Scientist: The target is the ribonucleases P/MRP subunit Pop8-like domain-containing protein from Agaricomycetes.

Target sequence: MEPANHYIRFSVSPPNTDALTLRKALQDALSQTFGLVAANTYIDILWVAEDGTEVVLRVARSNAQRVLSAVAASAAYPRLSLVKSSAFLPSLLSVEPLS

Starting minibinder: MKEYKNLTLKELEEEIKKLAEKHGPKLYEFFKEAISDILYLVRKTKTKIVSQLPYKTESGIFLQFDITVREKKGEYIFSVRIIEAESIEEAQNQ

A model of the two together, with the target as the first chain:
């Protein structure tokens, strides 16, 4: 069976440890790219790095491409850059270990 | 808003079961799946994990779970803040 979730690891610049600030950056990116209602896309923030340089998200598989596209097109602050996405959470660790 | 400090996993699951009695059994299933992912990350990173999980109940109430977890002496220790609101924006401004 295929999992219903998709996991996304972003780098964060400048570093930010505040989950609310990171969520607002994601919501702004979504609304700028896909319209105001897209900011209501449900996003689980699973992990915020202690040094503020990375975040791991979990989203419904149906929303993964929307989130990835919005972030890629965004000038929102702080800047989020894709490290890796996968339906399989351990795959996110294969690029660089989480710090 | 309810706030819990230094819960064990068992204590946290019991509190979420109570909340699921009020808001429906899908809440408990959602929470179990999210916690499984969070605990995997705690084990692999060996760091404190900070998570934020929004949830919309069947009745339309929004919940936000602000979770901090770390491993201490072979056990997982949770601090959880649970925010109820009429919208996700309202919950995030609490």
């Amino acid at each position: 069976m295929e999992p219903a979730n998709h996991y996304i690891r972003f780098s964060v610049s400048p570093p930010n440890t505040d989950a609310l600030t990171l969520r607002k950056a994601l919501q702004d990116a979504l609304s700028q790219t896909f319209g105001l209602v897209a900011a209501n896309t449900y996003i689980d923030i699973l992990w915020v790095a202690e040094d503020g340089t990375e975040v791991v998200l979990r989203v419904a598989r149906s929303n993964a491409q929307r989130v990835l596209s919005a972030v890629a097109a965004s000038a929102a602050y702080p800047r989020l850059s894709l490290v890796k996405s996968s339906a399989f959470l351990p795959s996110l660790l294969s690029v660089e270990p989480l710090s | 808003m309810k706030e819990y400090k230094n819960l064990t996993l068992k204590e946290l699951e019991e509190e979420i079961k109570k909340l699921a009695e009020k808001h429906g059994p899908k809440l408990y299933e959602f929470f179990k799946e999210a916690i499984s992912d969070i605990l995997y990350l705690v084990r692999k990173t060996k760091t404190k994990i900070v998570s934020q999980l929004p949830y919309k109940t069947e009745s339309g109430i929004f919940l936000q779970f602000d979770i901090t977890v770390r491993e201490k002496k072979g056990e997982y220790i949770f601090s959880v803040r649970i925010i109820e609101a009429e919208s996700i924006e309202e919950a995030q401004n609490q």

All structures and outcomes here are a model's predictions, plausible but not verified by measurement.

What happens with E33D/A34G/L41E, in the binder's second helix?

Colleague: That step is predicted to destabilize the complex severely. The binder's Glu33 starts out hydrogen-bonded to target Asn5, Ala34 grazes target Arg58, and Leu41 rests against target Leu46 and Leu89. Afterward, no reliable binding arrangement emerges. A charge among those leucines could be costly, but the edits can't be judged separately.

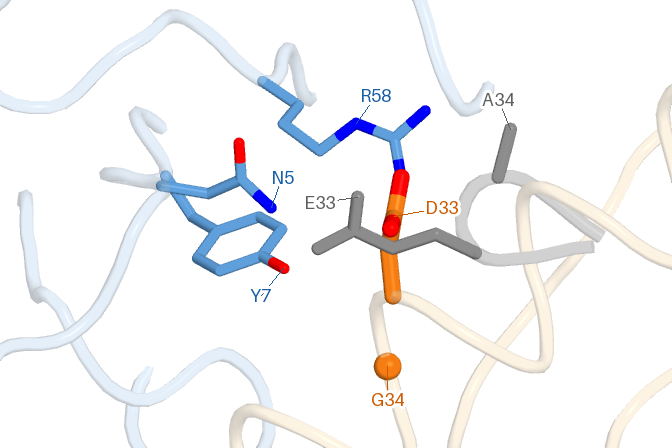
E33D and A34G near target Asn5, Tyr7 and Arg58, with old side chains gray, new ones orange and target residues blue. In every panel, a dashed line is a polar contact in that particular model; the text counts only contacts that most of the models share.

Scientist: And I49K, in the second strand?

Colleague: It is predicted to destabilize the complex. Both isoleucine and lysine lie against target Trp47, so the contact survives. That aromatic surface may prefer a branched, nonpolar partner.

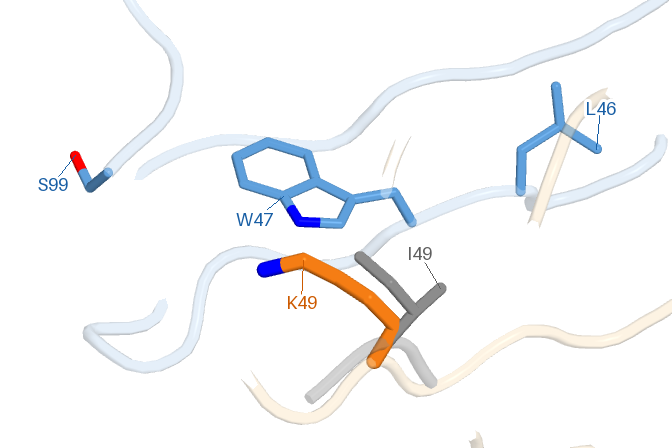
I49K with target Leu46, Trp47 and Ser99.

Scientist: What about D37E, in the second helix?

Colleague: The model predicts a less stable complex. Either acid forms a hydrogen bond to target Tyr7 and a salt bridge to target Arg58, but glutamate loses the packing against target Leu46. Although binder Glu33 gains a salt bridge to Arg58, the shorter aspartate seems to fit better.

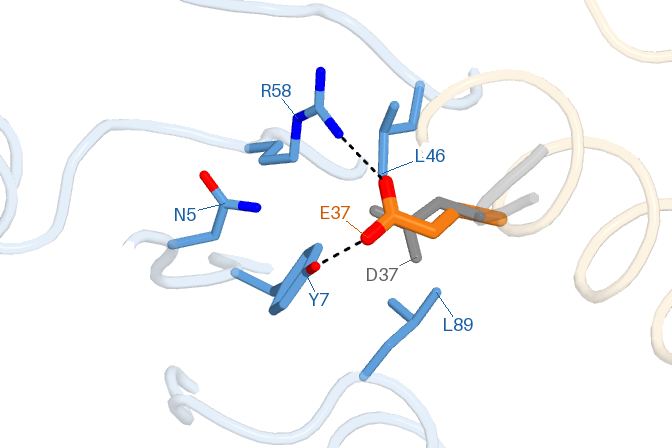
D37E with target Asn5, Tyr7, Leu46, Arg58 and Leu89.

Scientist: How does K56L fare, in the second strand?

Colleague: Predicted stability is essentially unchanged, so Lys56 stays. Leucine leans on target Tyr42 as lysine does, while binder Pro54 loses touch with that ring. The charge appears dispensable.

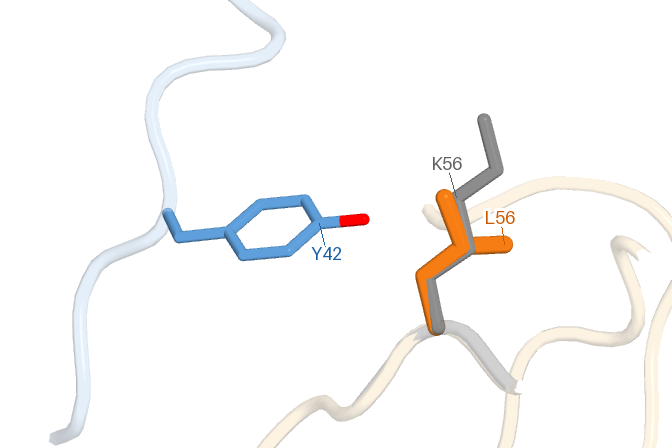
K56L beside target Tyr42.

Scientist: And Q52H, on the same strand?

Colleague: It is predicted to leave stability about the same. Histidine preserves glutamine's hydrogen bonds to target Arg23 and its backbone pairing with target Ile45. It adds packing against target Leu20 and Ile45 without evident benefit, and Gln52 stays.

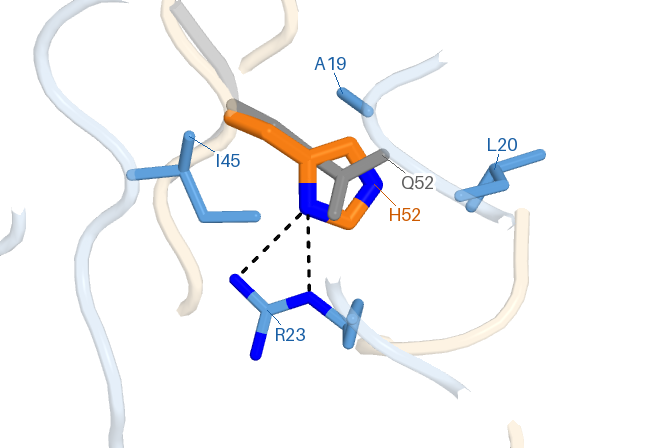
Q52H with target Ala19, Leu20, Arg23 and Ile45.

Scientist: What does I49V do?

Colleague: This edit is predicted to stabilize the complex, and it enters the working design. Valine meets target Trp47 just as isoleucine does, so the contacts don't explain the gain. Given the lysine result, a compact, nonpolar side chain may suit this strand position.

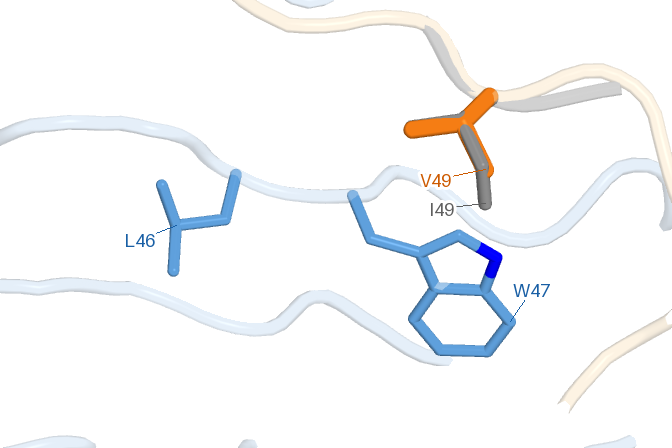
I49V with target Leu46 and Trp47.

Scientist: What about L41V/V50F/L53F, spanning the second helix and second strand?

Colleague: Together they are predicted to destabilize the complex sharply. Beforehand, the binder's Leu41 contacts target Leu46 and Leu89, Val50 skirts the target strand from Ile45 to Val48, and Leu53 lies against target Asp44. Afterward, the model cannot place the binder with confidence. Two added rings might crowd the interface, though no single edit can be blamed.

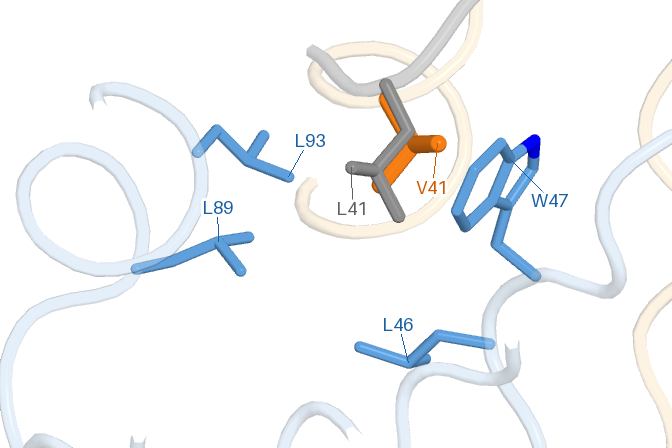
L41V with target Leu46, Trp47, Leu89 and Leu93.

Scientist: And K44V/P54L/Q64M, in the second helix, second strand and third strand?

Colleague: The trio is predicted to stabilize the complex and joins the working design. Binder Val44 keeps lysine's contact with target Leu93. Leu54 gives up proline's packing on target Tyr42 and Ile43, keeps target Arg23, and makes a backbone hydrogen bond to target Asp44. Met64 brushes Arg23, whereas glutamine has no lasting contact.

Scientist: Which part matters?

Colleague: Proline lacks a backbone NH, so replacing it plausibly improves strand pairing. But the binder's Phe30 and Ile88 also gain contacts, with target Asp44 and Asn40 respectively, and the credit remains shared.

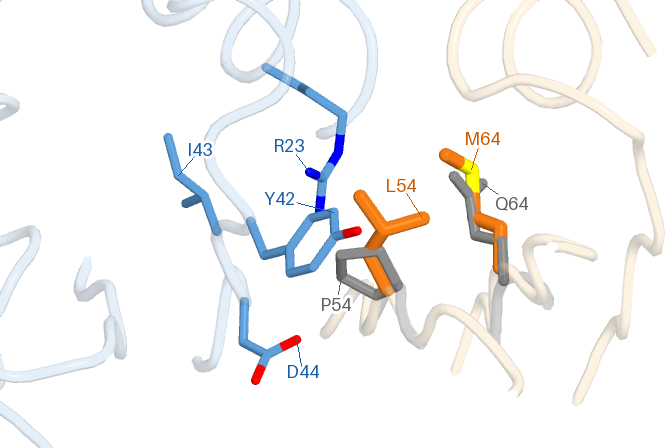
P54L and Q64M with target Arg23, Tyr42, Ile43 and Asp44.

Scientist: How about L53I, in the second strand?

Colleague: Destabilization of the complex is predicted. Both isomers sit against target Asp44, so the contacts offer no explanation. Leucine's particular shape may matter.

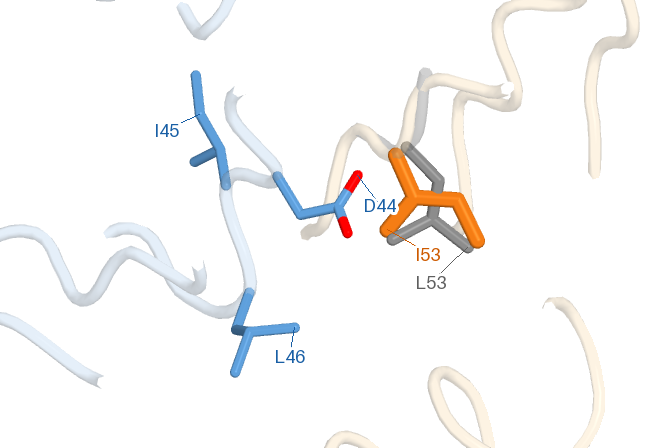
L53I with target Asp44, Ile45 and Leu46.

Scientist: And S51Q, nearby?

Colleague: It is predicted to destabilize the complex greatly. Serine hydrogen-bonds to the backbone of target Leu46, while glutamine only packs against that residue. Binder Val50 also loses its backbone bond to target Val48. The longer side chain probably disturbs the pairing of the two strands.

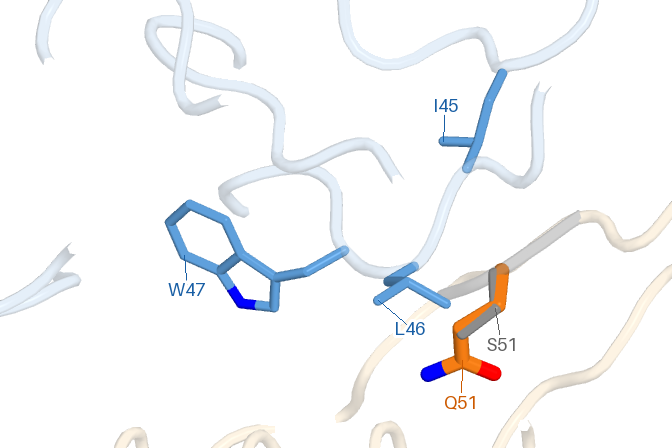
S51Q with target Ile45, Leu46 and Trp47.

Scientist: What happens with Q52N?

Colleague: Little changes in predicted stability, and Gln52 is retained. Asparagine no longer reaches target Ala19 but keeps the hydrogen bonds to target Arg23 and Ile45. As with histidine, those bonds seem more important than the packing.

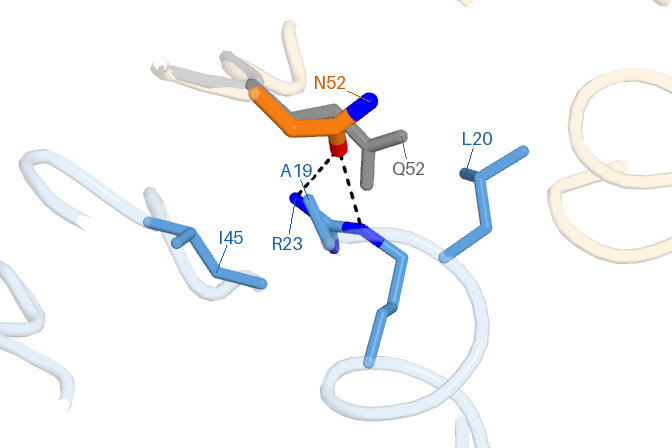
Q52N with target Ala19, Leu20, Arg23 and Ile45.

Scientist: And L41I, in the second helix?

Colleague: The complex is predicted to be about as stable as before. Isoleucine still covers target Leu46 and Leu89 and adds target Trp47. This hydrophobic patch apparently accepts either isomer, and Leu41 stays.

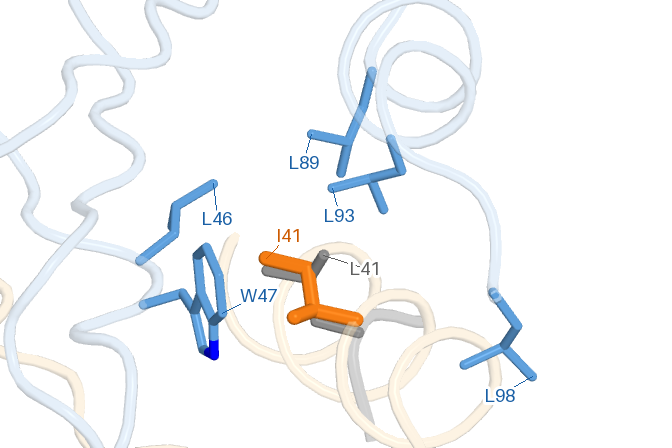
L41I with target Leu46, Trp47, Leu89, Leu93 and Leu98.

Scientist: What about V50M, in the second strand?

Colleague: It is predicted to be neutral, so the working design keeps Val50. Either residue bonds to target Val48 backbone to backbone, which likely explains why this swap matters little.

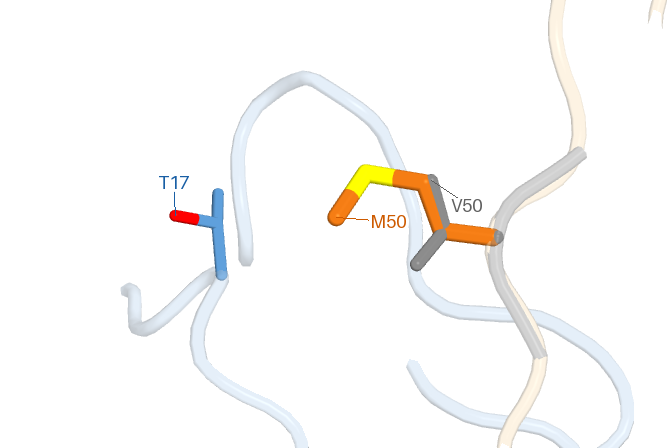
V50M near target Thr17.

Scientist: How does V44A/L54F/F62Y fare, with that last edit in the third strand?

Colleague: This combination is predicted to destabilize the complex. Binder Ala44 scarcely reaches target Leu93, which valine packs against, and Tyr62 loses phenylalanine's contact with target Tyr42. Phe54 preserves leucine's contacts with target Arg23 and Asp44. Thinner packing could be responsible, but the individual effects are unresolved.

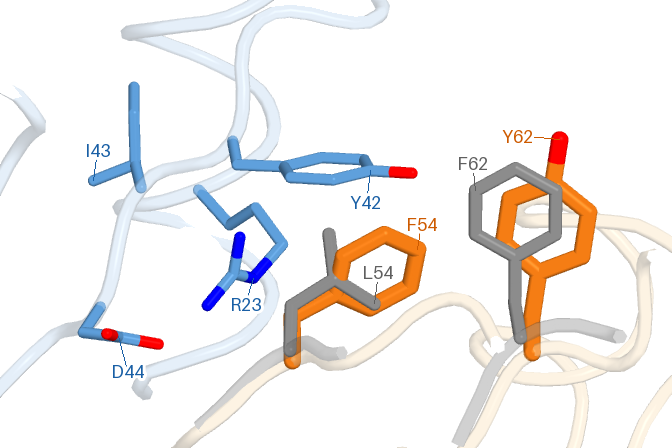
L54F and F62Y with target Arg23, Tyr42, Ile43 and Asp44.

Scientist: And F30L/E33Q/L53M, in the second helix and second strand?

Colleague: The prediction is that they destabilize the complex. Binder position 30 loses its packing on target Asp44 and only grazes target Arg58. Gln33 trades the hydrogen bond to target Asn5 for a backbone-mediated one with Arg58, while Met53 stays against Asp44. Any of the three could contribute.

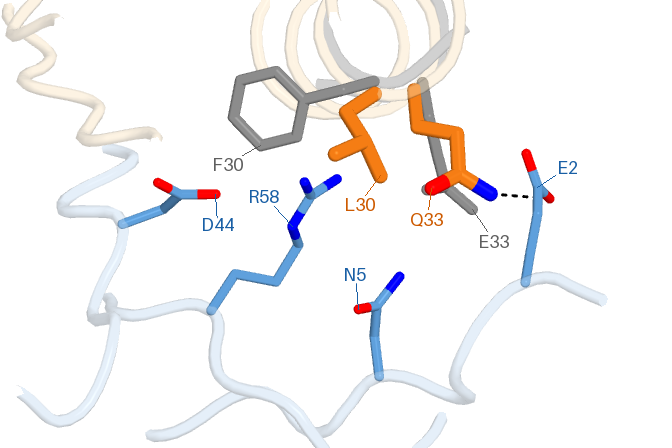
E33Q and F30L with target Glu2, Asn5, Asp44 and Arg58.

Scientist: What does F62V do?

Colleague: It is predicted to stabilize the complex, and the working design takes it on. Valine makes much less contact with target Tyr42 than phenylalanine does. However, binder Leu54 now packs against that tyrosine, and binder Gln92 regains contact with target Arg23. Removing the ring may let its neighbors settle closer.

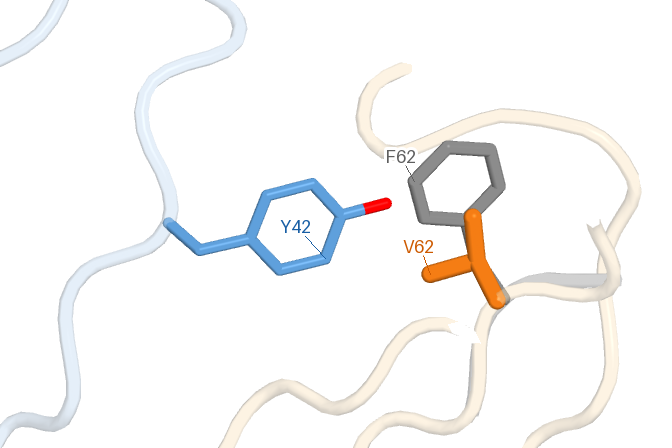
F62V beside target Tyr42.

Scientist: And F30I/L54E/V62I?

Colleague: That step is predicted to destabilize the complex. Binder Glu54 gains a salt bridge to target Arg23 but loses leucine's packing on target Tyr42. Binder Ile30 gives up target Asp44, Ile62 loses valine's faint touch on Tyr42, and Lys56 lets go of that ring too. The salt bridge apparently cannot offset these combined losses.

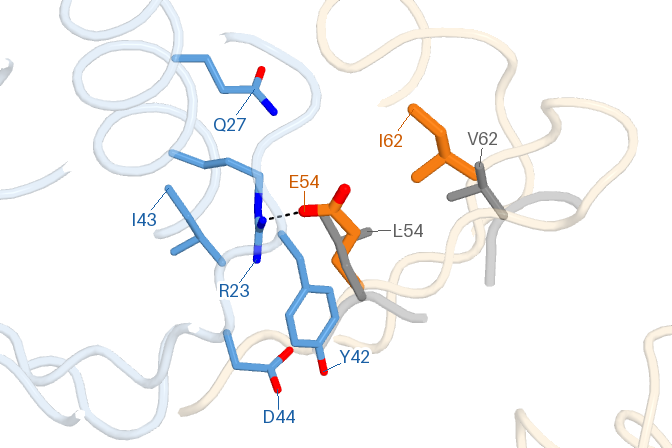
L54E and V62I with target Arg23, Gln27, Tyr42, Ile43 and Asp44.

Scientist: Which design comes out best overall?

Colleague: The one carrying K44V/I49V/P54L/F62V/Q64M. It is predicted to form a far more stable complex than the starting design, with a confidently modelled interface.

Final sequence: MKEYKNLTLKELEEEIKKLAEKHGPKLYEFFKEAISDILYLVRVTKTKVVSQLLYKTESGIVLMFDITVREKKGEYIFSVRIIEAESIEEAQNQ

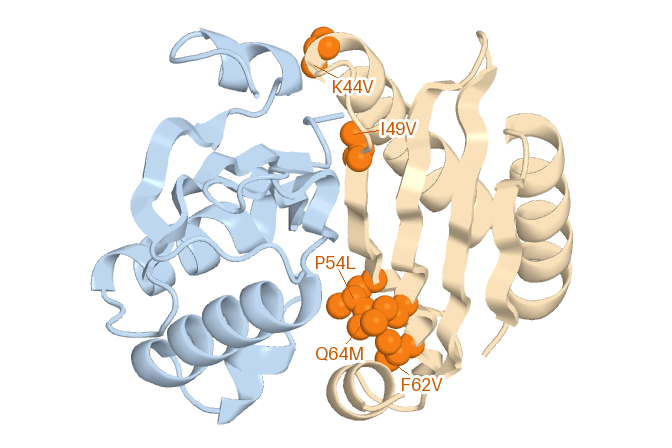
The final complex, with the target pale blue, the binder pale orange and side chains that differ from the start as orange spheres.

Scientist: So what does this target want from a binder?

Colleague: The predictions favor a strand that pairs with target Asp44 through Val48, using the backbone at binder positions 50, 52 and 54. Along it, they favor valine at 49 against target Trp47, serine at 51 bonding to the target backbone, and leucine at 53. Position 52 accepts glutamine, histidine or asparagine, each bonding to target Arg23. Near target Tyr42, the best model has leucine at binder position 54 and a small valine at 62.

On the binder's helix, they favor aspartate at 37 for target Tyr7 and Arg58, and leucine or isoleucine at 41 for target Leu46 and Leu89. The best model also keeps binder Phe30 against target Asp44, Glu33 bonded to target Asn5, and Val44 on target Leu93.

They argue against lengthening binder residues 37 or 51, and against lysine at 49 or isoleucine at 53. Glutamate at 41 or 54 and phenylalanine at 50 or 53 are suspect, though they appear only in combinations.